The target is a hydrogenase maturation protease from Cyanophyceae.

Target sequence: MSCNRFLVIGYGNPLRGDDGVGQSVAERVASWQLAGVRSLAVHQLTPELVMELAEAETVIFVDAWIGAFDLETAAIRLEILQRTTPDDPAGHAMDPRTLLVLTELLENHQPQAYQLLIPAQQFEFSEEFSALTQRGMEQALATLKQLFALDQIDFFLQSNQCIDQGRLL

Starting binder sequence: MPREATPEEDRELAAVILQALEQAAADVGDGERAWIEISPFYDDDDDDSTLYELRIRGPGIDAVYVLPLN

A model of the two together, with the target as the first chain:
Amino acid sequence: MSCNRFLVIGYGNPLRGDDGVGQSVAERVASWQLAGVRSLAVHQLTPELVMELAEAETVIFVDAWIGAFDLETAAIRLEILQRTTPDDPAGHAMDPRTLLVLTELLENHQPQAYQLLIPAQQFEFSEEFSALTQRGMEQALATLKQLFALDQIDFFLQSNQCIDQGRLL
Amino acid sequence: MPREATPEEDRELAAVILQALEQAAADVGDGERAWIEISPFYDDDDDDSTLYELRIRGPGIDAVYVLPLN
């Protein structure tokens, strides 16, 4: 069993304004150096990520959420992803659900999966975020920090039982 | 002494968020979508302690919780 309790995958194009926010969140999470948390910033989702998902108990995908937002009411969105292939929705490109299906098929592994969406509205060629997306990024980081601090009585027991030496020390 | 969230308070909030997500997913079943929207809630003047509004959305689901965060 892998020691990664959480895998964060932030994706998007950092040269396209708010579309870079997923990567910025992932980079900031990586900088926290938290045990059991692995974080990857990528430009797009690719099948190679299956190997990373296979080593994780929980994966959180972080991406920009395109829409019409009001700064005062804009919210980040956290959604549970289920591995369904029920139909041909609009997602013909590689997306998180497709990666989850591939991970089950290729690695016989089913991580718990979430998608964290950050409001985005400005996609000009820039490395800067709009005020909307900057605020959403900070909210996403605060939310992730709290999720990682979860006492995980159920999750933590799995890791401690895998422990090589925690009980002897 | 400044008021900061304790590790126990952080765990309690994370547990509430996780429970809300699990409830939303269970309530909408396979193939349906449910999600939580998280935003700041500025109901008082305490700028060192921010309340958050968590809104669970889905078919037939629209629930709101207001929680403290550090």

All structures and binding changes described here are computational predictions, not experimental observations.

## Round 1: I36K and P40V

Against the target, the I36K/P40V form is predicted to perform worse than the running best, here the starting binder. Both positions lie in the binder's first strand, where I36 forms a backbone hydrogen bond with target L78 and P40 rests against target Q139. The variant cannot be placed reliably on the target. A charged lysine may disturb the pairing of the binder and target strands, but its effect cannot be separated from that of the valine.

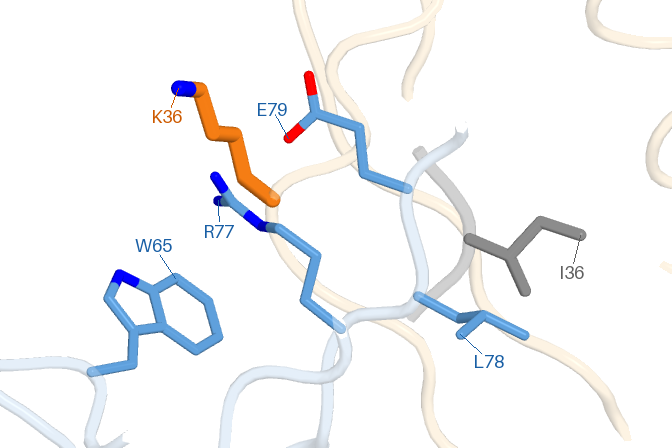
I36K, overlaid on the earlier design's pose near target W65, R77, L78 and E79, with the old side chain in gray, the new one in orange and target residues in blue. These views use one predicted model apiece and draw its polar contacts as dashes; the text goes by what most predictions agree on, which may be fewer bonds.

## Round 2: E37Y

The E37Y variant is assessed next, and its predicted binding is weaker than that of the running best. E37, in the binder's first strand, forms a salt bridge with target R77. Tyrosine is bulky and uncharged, and with it the binding geometry becomes uncertain. Loss of the charge pair is a plausible cause.

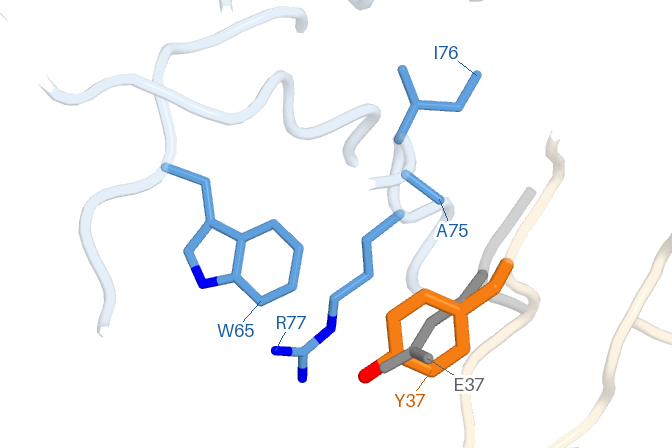
E37Y with target W65, A75, I76 and R77.

## Round 3: I36D

Relative to the running best, I36D seems to disfavor formation of the modelled complex. The backbone bond to target L78 can no longer be assessed, because no dependable pose emerges. That bond does not involve the side chain directly, but aspartate is charged and a poor strand former, so it may fail to hold the binder's backbone in position.

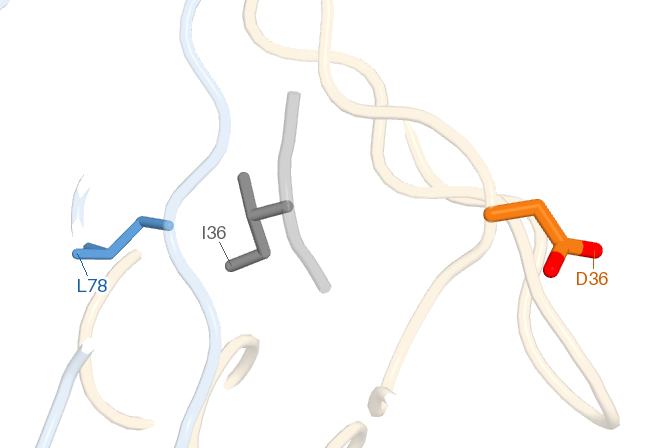
I36D, overlaid on the earlier design's pose beside target L78.

## Round 4: L13M

With L13M, predicted binding stays about where it was. This position in the binder's first helix only grazes target Q146, whether it holds leucine or methionine. Exchanging similar hydrophobic residues at so marginal a contact appears to matter little, and the mutation is not kept.

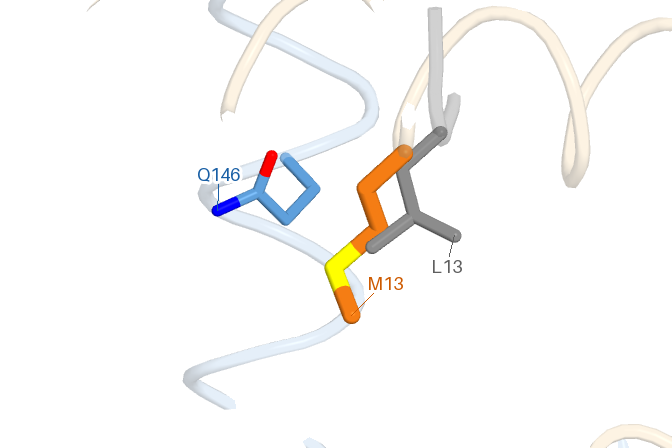
L13M beside target Q146.

## Round 5: E37D

For E37D, the computed verdict is a large improvement. Aspartate preserves the salt bridge with target R77 and adds contact with target A75. Elsewhere, binder A34 gains a backbone hydrogen bond with target I80, binder Y52 meets target Q139, and binder R33 is no longer close to the like-charged target R97.

The shorter acid may let the two strands settle closer and pair over a greater length. Together with E37Y, this suggests that both charge and size matter at position 37. The E37D variant becomes the running best.

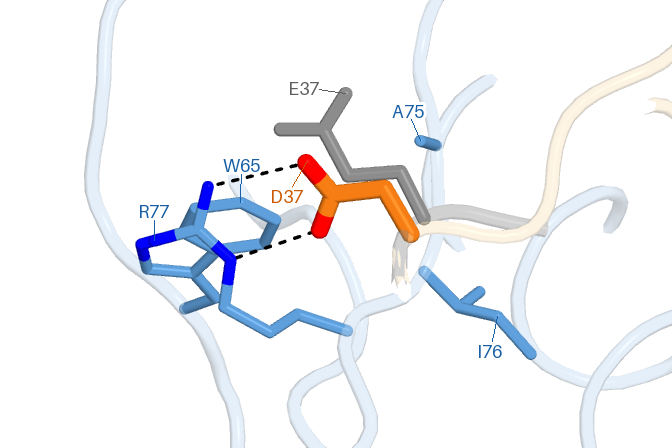
E37D with target W65, A75, I76 and R77.

## Round 6: I38L

Introducing I38L into the binder lowers its predicted affinity. I38, in the first strand, forms a backbone hydrogen bond with target I76 and packs against both I76 and the helical target residue T143. Leucine keeps the I76 interactions but loses T143. Since the two side chains are isomers, shape is the likely difference: isoleucine branches next to the backbone, which suits a strand and may fit this site better.

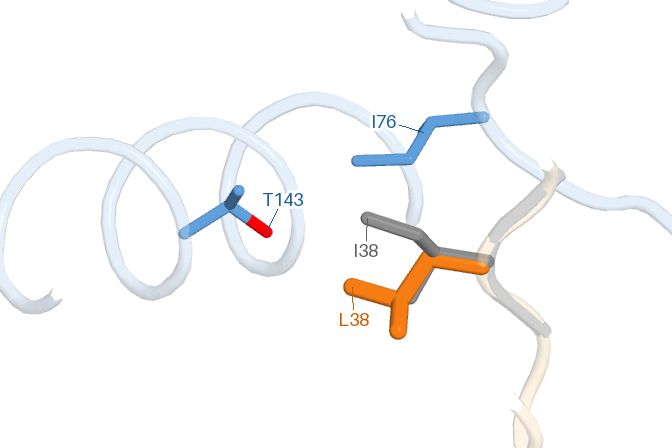
I38L with target I76 and T143.

## Round 7: L18I

The L18I form is predicted to perform on a par with the running best. From the binder's first helix, either side chain lies against target L147 and L150. This hydrophobic patch appears indifferent to the change in branching, and L18 stays.

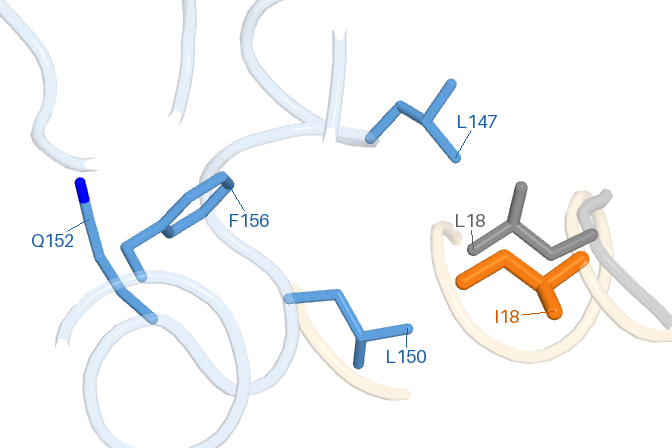
L18I with target L147, L150, Q152 and F156.

## Round 8: V28M

For the V28M variant, computed binding is stronger than that of the running best. V28, in the loop after the binder's first helix, contacts only target Q82, whereas the longer methionine also reaches target I80. This added hydrophobic contact probably accounts for the gain, even though binder L13 loses its packing with target Q146 and binder L21 with target L78. V28M joins E37D in the running best.

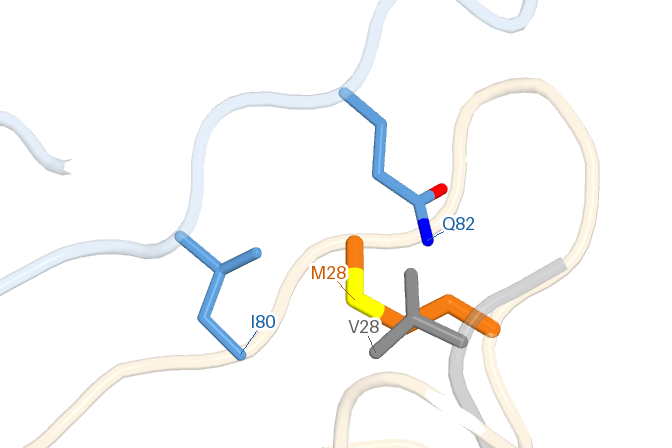
V28M with target I80 and Q82.

## Round 9: I36W and I38V

Together, I36W and I38V seem to strongly disfavor the predicted complex. The original isoleucines form backbone bonds with target L78 and I76, respectively, and I38 also packs against target I76 and T143. The variant has no well-defined position on the target. Tryptophan may crowd the paired strands, and valine may leave a gap, but neither mutation is tested alone.

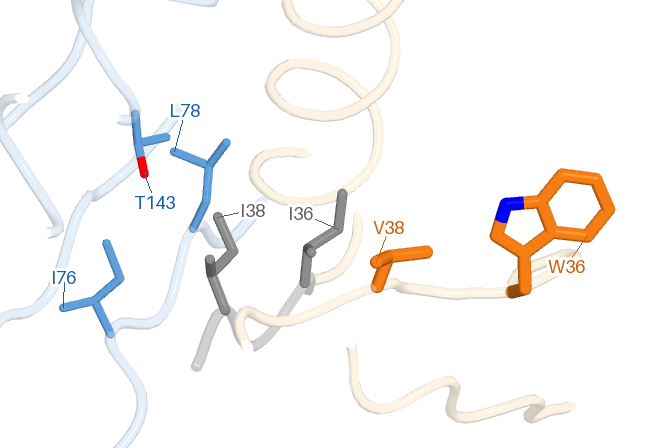
I36W and I38V, overlaid on the earlier design's pose near target I76, L78 and T143.

## Round 10: R33Q

With R33Q, predicted binding goes down. R33, in the loop leading into the binder's first strand, forms a salt bridge with target E79 but also sits near the positive target R77. Neutral glutamine removes both interactions and makes only slight contact with E79. The attraction evidently counts for more than the repulsion.

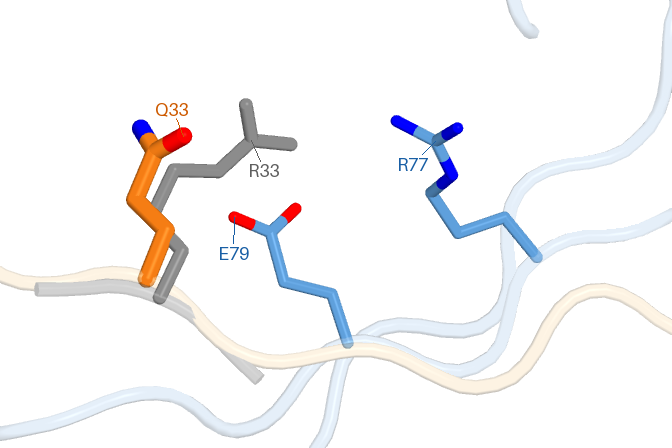
R33Q with target R77 and E79.

## Round 11: D10K and I38M

For D10K with I38M, the computed verdict is much worse. D10, in the binder's first helix, has no consistent target contact, and lysine there only brushes target Q146. M38 retains the backbone bond to target I76 and the packing against I76 and T143. The contacts therefore do not explain the decline. Either the charge reversal or the flexible, unbranched methionine could contribute.

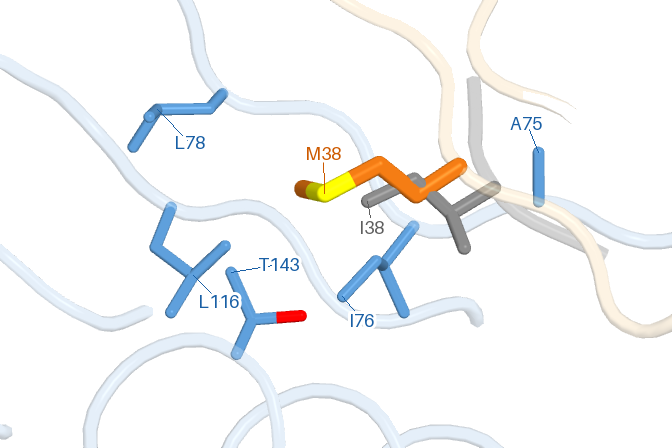
I38M with target A75, I76, L78, L116 and T143.

## Round 12: M28K

Introducing M28K reduces the binder's predicted affinity. Methionine lies against target I80 and Q82, whereas lysine makes no lasting contact with the target. The two are similar in length, so the charged tip, which favors water over a nonpolar surface, is the likely problem. A new contact between binder R11 and target L150 does not compensate.

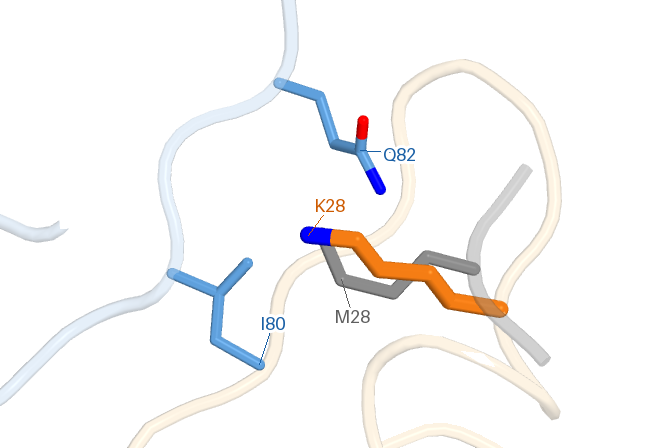
M28K with target I80 and Q82.

## Round 13: R33Y

The R33Y form is expected to bind the target less well than the running best. Tyrosine gives up the salt bridge and only skims target E79 and R97, while binder I17 gains contact with target L147. As with glutamine, removing the positive charge is unfavorable, which supports the inference that pairing with E79 is this position's main contribution.

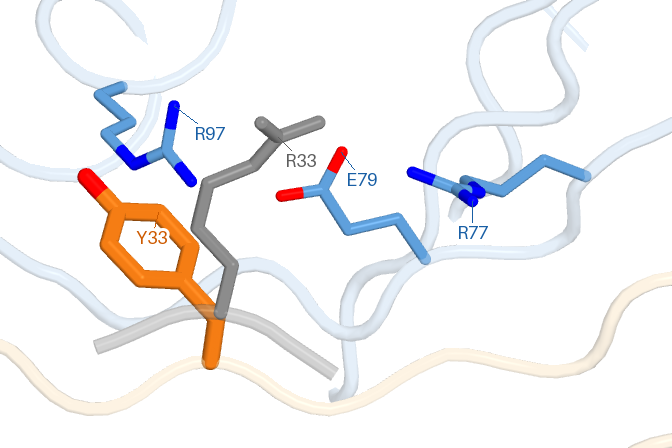
R33Y with target R77, E79 and R97.

## Round 14: M28Q

The M28Q variant has weaker predicted binding than the running best. Glutamine keeps contact with target Q82 and adds a hydrogen bond to it, but loses target I80. An exposed hydrogen bond competes with water and is apparently a poor trade for hydrophobic packing on I80.

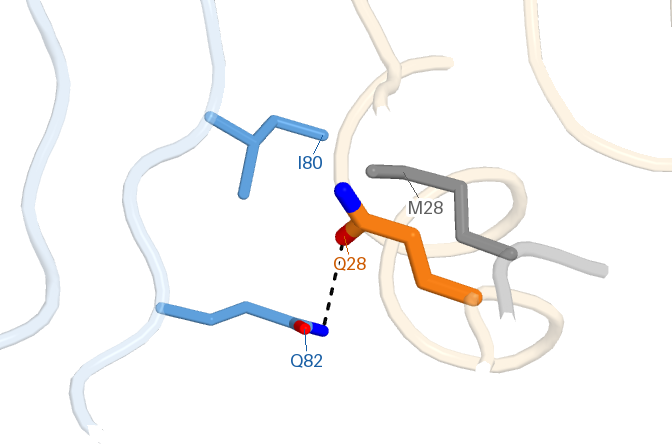
M28Q with target I80 and Q82.

## Round 15: L21V and I36K

Relative to the running best, L21V with I36K seems to greatly disfavor complex formation in the prediction. L21 extends from the binder's first helix to target I80 and Y114, and I36 pairs with target L78 through its backbone. No reliable arrangement of the complex is found. Valine has a shorter reach and suits helices less well, while lysine again places a charge at position 36. The share of each is unresolved.

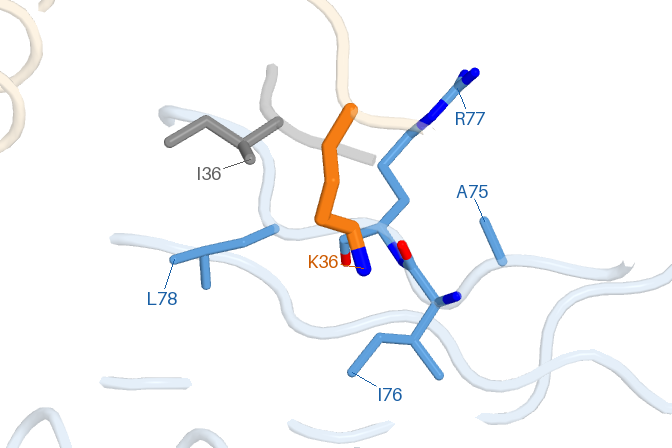
I36K, overlaid on the earlier design's pose near target A75, I76, R77 and L78.

## Round 16: M28L

With M28L, predicted binding holds roughly steady. Like methionine, leucine packs against target I80 and Q82, and the backbones of binder L28 and G29 now hydrogen bond to Q82 as well. The extra bonds bring no clear benefit, consistent with hydrophobic contact on I80 being what matters here. The running best keeps M28.

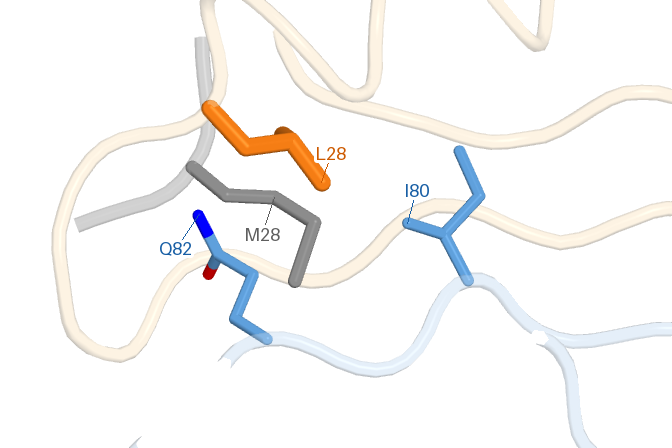
M28L with target I80 and Q82.

## Round 17: M28T and W35Y

For M28T with W35Y, the prediction is a large loss of binding. The short, polar threonine loses target I80 and makes only glancing contact with target Q82. In the binder's first strand, Y35 lies against target R77 and E79 as tryptophan does, though with a smaller ring. The loss of I80 fits the other results at position 28, but a cost from W35Y cannot be excluded.

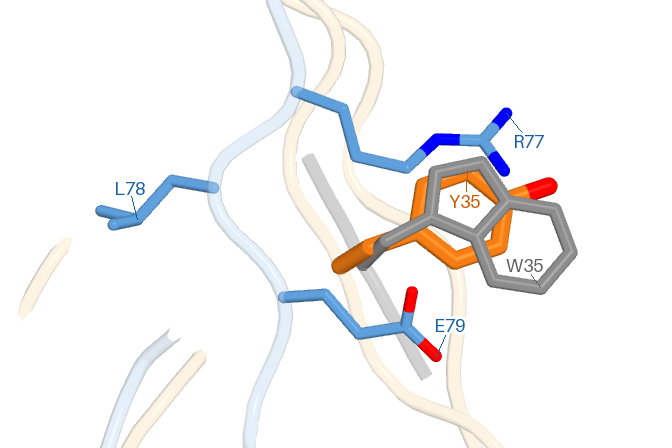
W35Y with target R77, L78 and E79.

## Round 18: I38T

Introducing I38T sharply lowers predicted affinity. Where isoleucine bonds through its backbone to target I76 and packs against I76 and T143, the threonine variant yields no trustworthy pose. Threonine also branches next to the backbone, but it is smaller and polar. Taken with I38L, this suggests that the site needs both the shape and the hydrophobic bulk of isoleucine.

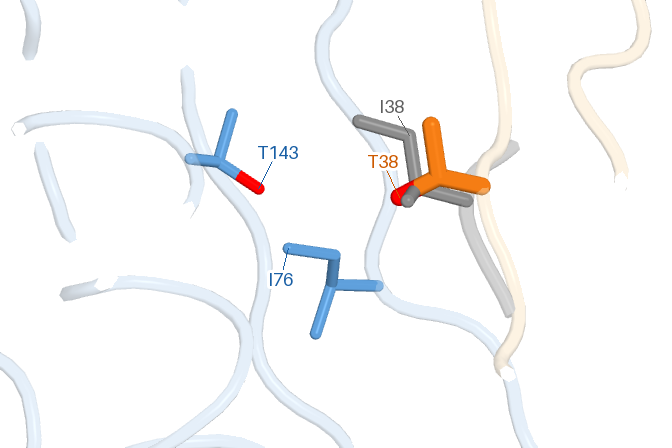
I38T, overlaid on the earlier design's pose near target I76 and T143.

## Round 19: A14G and P40A

The A14G/P40A form is predicted to perform better than the running best. In the binder's first helix, A14 packs against target L150, whereas glycine lightly touches target Q146, L147 and L150. In the first strand, P40 packs against target Q139, whereas alanine makes a backbone hydrogen bond to it. Binder R11 gains contact with target A149 and L150, and binder L13 regains target Q146. The contacts of binder D37 with target A75 and binder L69 with target Q146 are lost.

Glycine may let the helix sit closer, and replacing proline frees a backbone NH and relaxes the strand. Neither mutation can be credited individually, and both are carried forward.

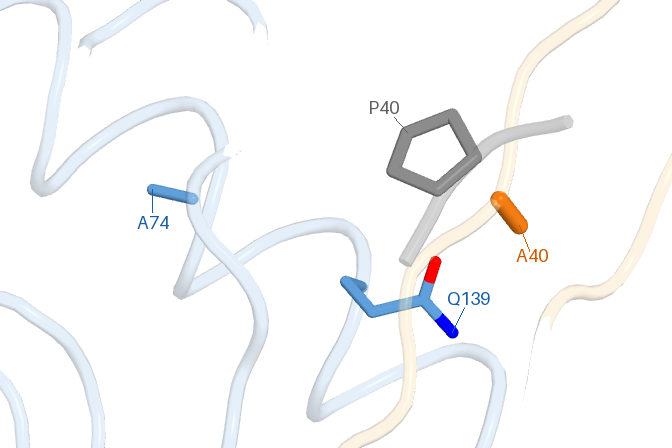
P40A with target A74 and Q139.

## The final design

The best design overall carries A14G, V28M, E37D and P40A. It is predicted to bind far better than the starting binder, with a confidently modelled interface.

Final binder sequence: MPREATPEEDRELGAVILQALEQAAADMGDGERAWIDISAFYDDDDDDSTLYELRIRGPGIDAVYVLPLN

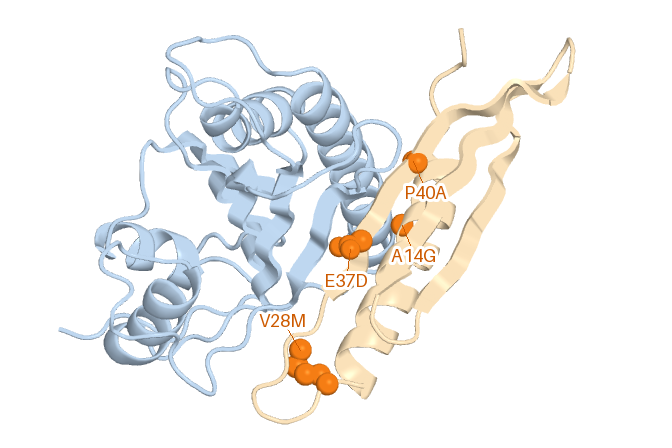
The final complex, with the target in pale blue, the binder in pale orange and the side chains that differ from the start as orange spheres.

## What the target wants from a binder

The predictions favor a binder strand paired with the target's I76 to I80 segment, through backbone bonds from binder A34 to target I80, I36 to L78, and I38 to I76. Isoleucine is preferred at both 36 and 38. Every variant that replaces either one fares worse, although only I36D, I38L and I38T isolate the effect.

Complementary charges flank this pairing. Binder position 37 favors a short acid opposite target R77, the source of the largest predicted gain, and position 33 favors arginine opposite target E79. Binder W35 lies across both target residues. Position 28 favors a hydrophobic side chain long enough to reach target I80, with methionine and leucine serving about equally.

The binder's first helix supplies further packing. L21 meets target L78, I80 and Y114, while D10, R11, L13, I17 and L18 cover the target's helical surface from Q146 to I153. Conservative hydrophobic exchanges are tolerated at 13 and 18. Glycine at 14 and alanine at 40 are favored as a pair.

The predictions argue against replacing the strand's isoleucines, especially with polar or charged residues, removing either salt bridge, or placing a short, polar or charged side chain at position 28.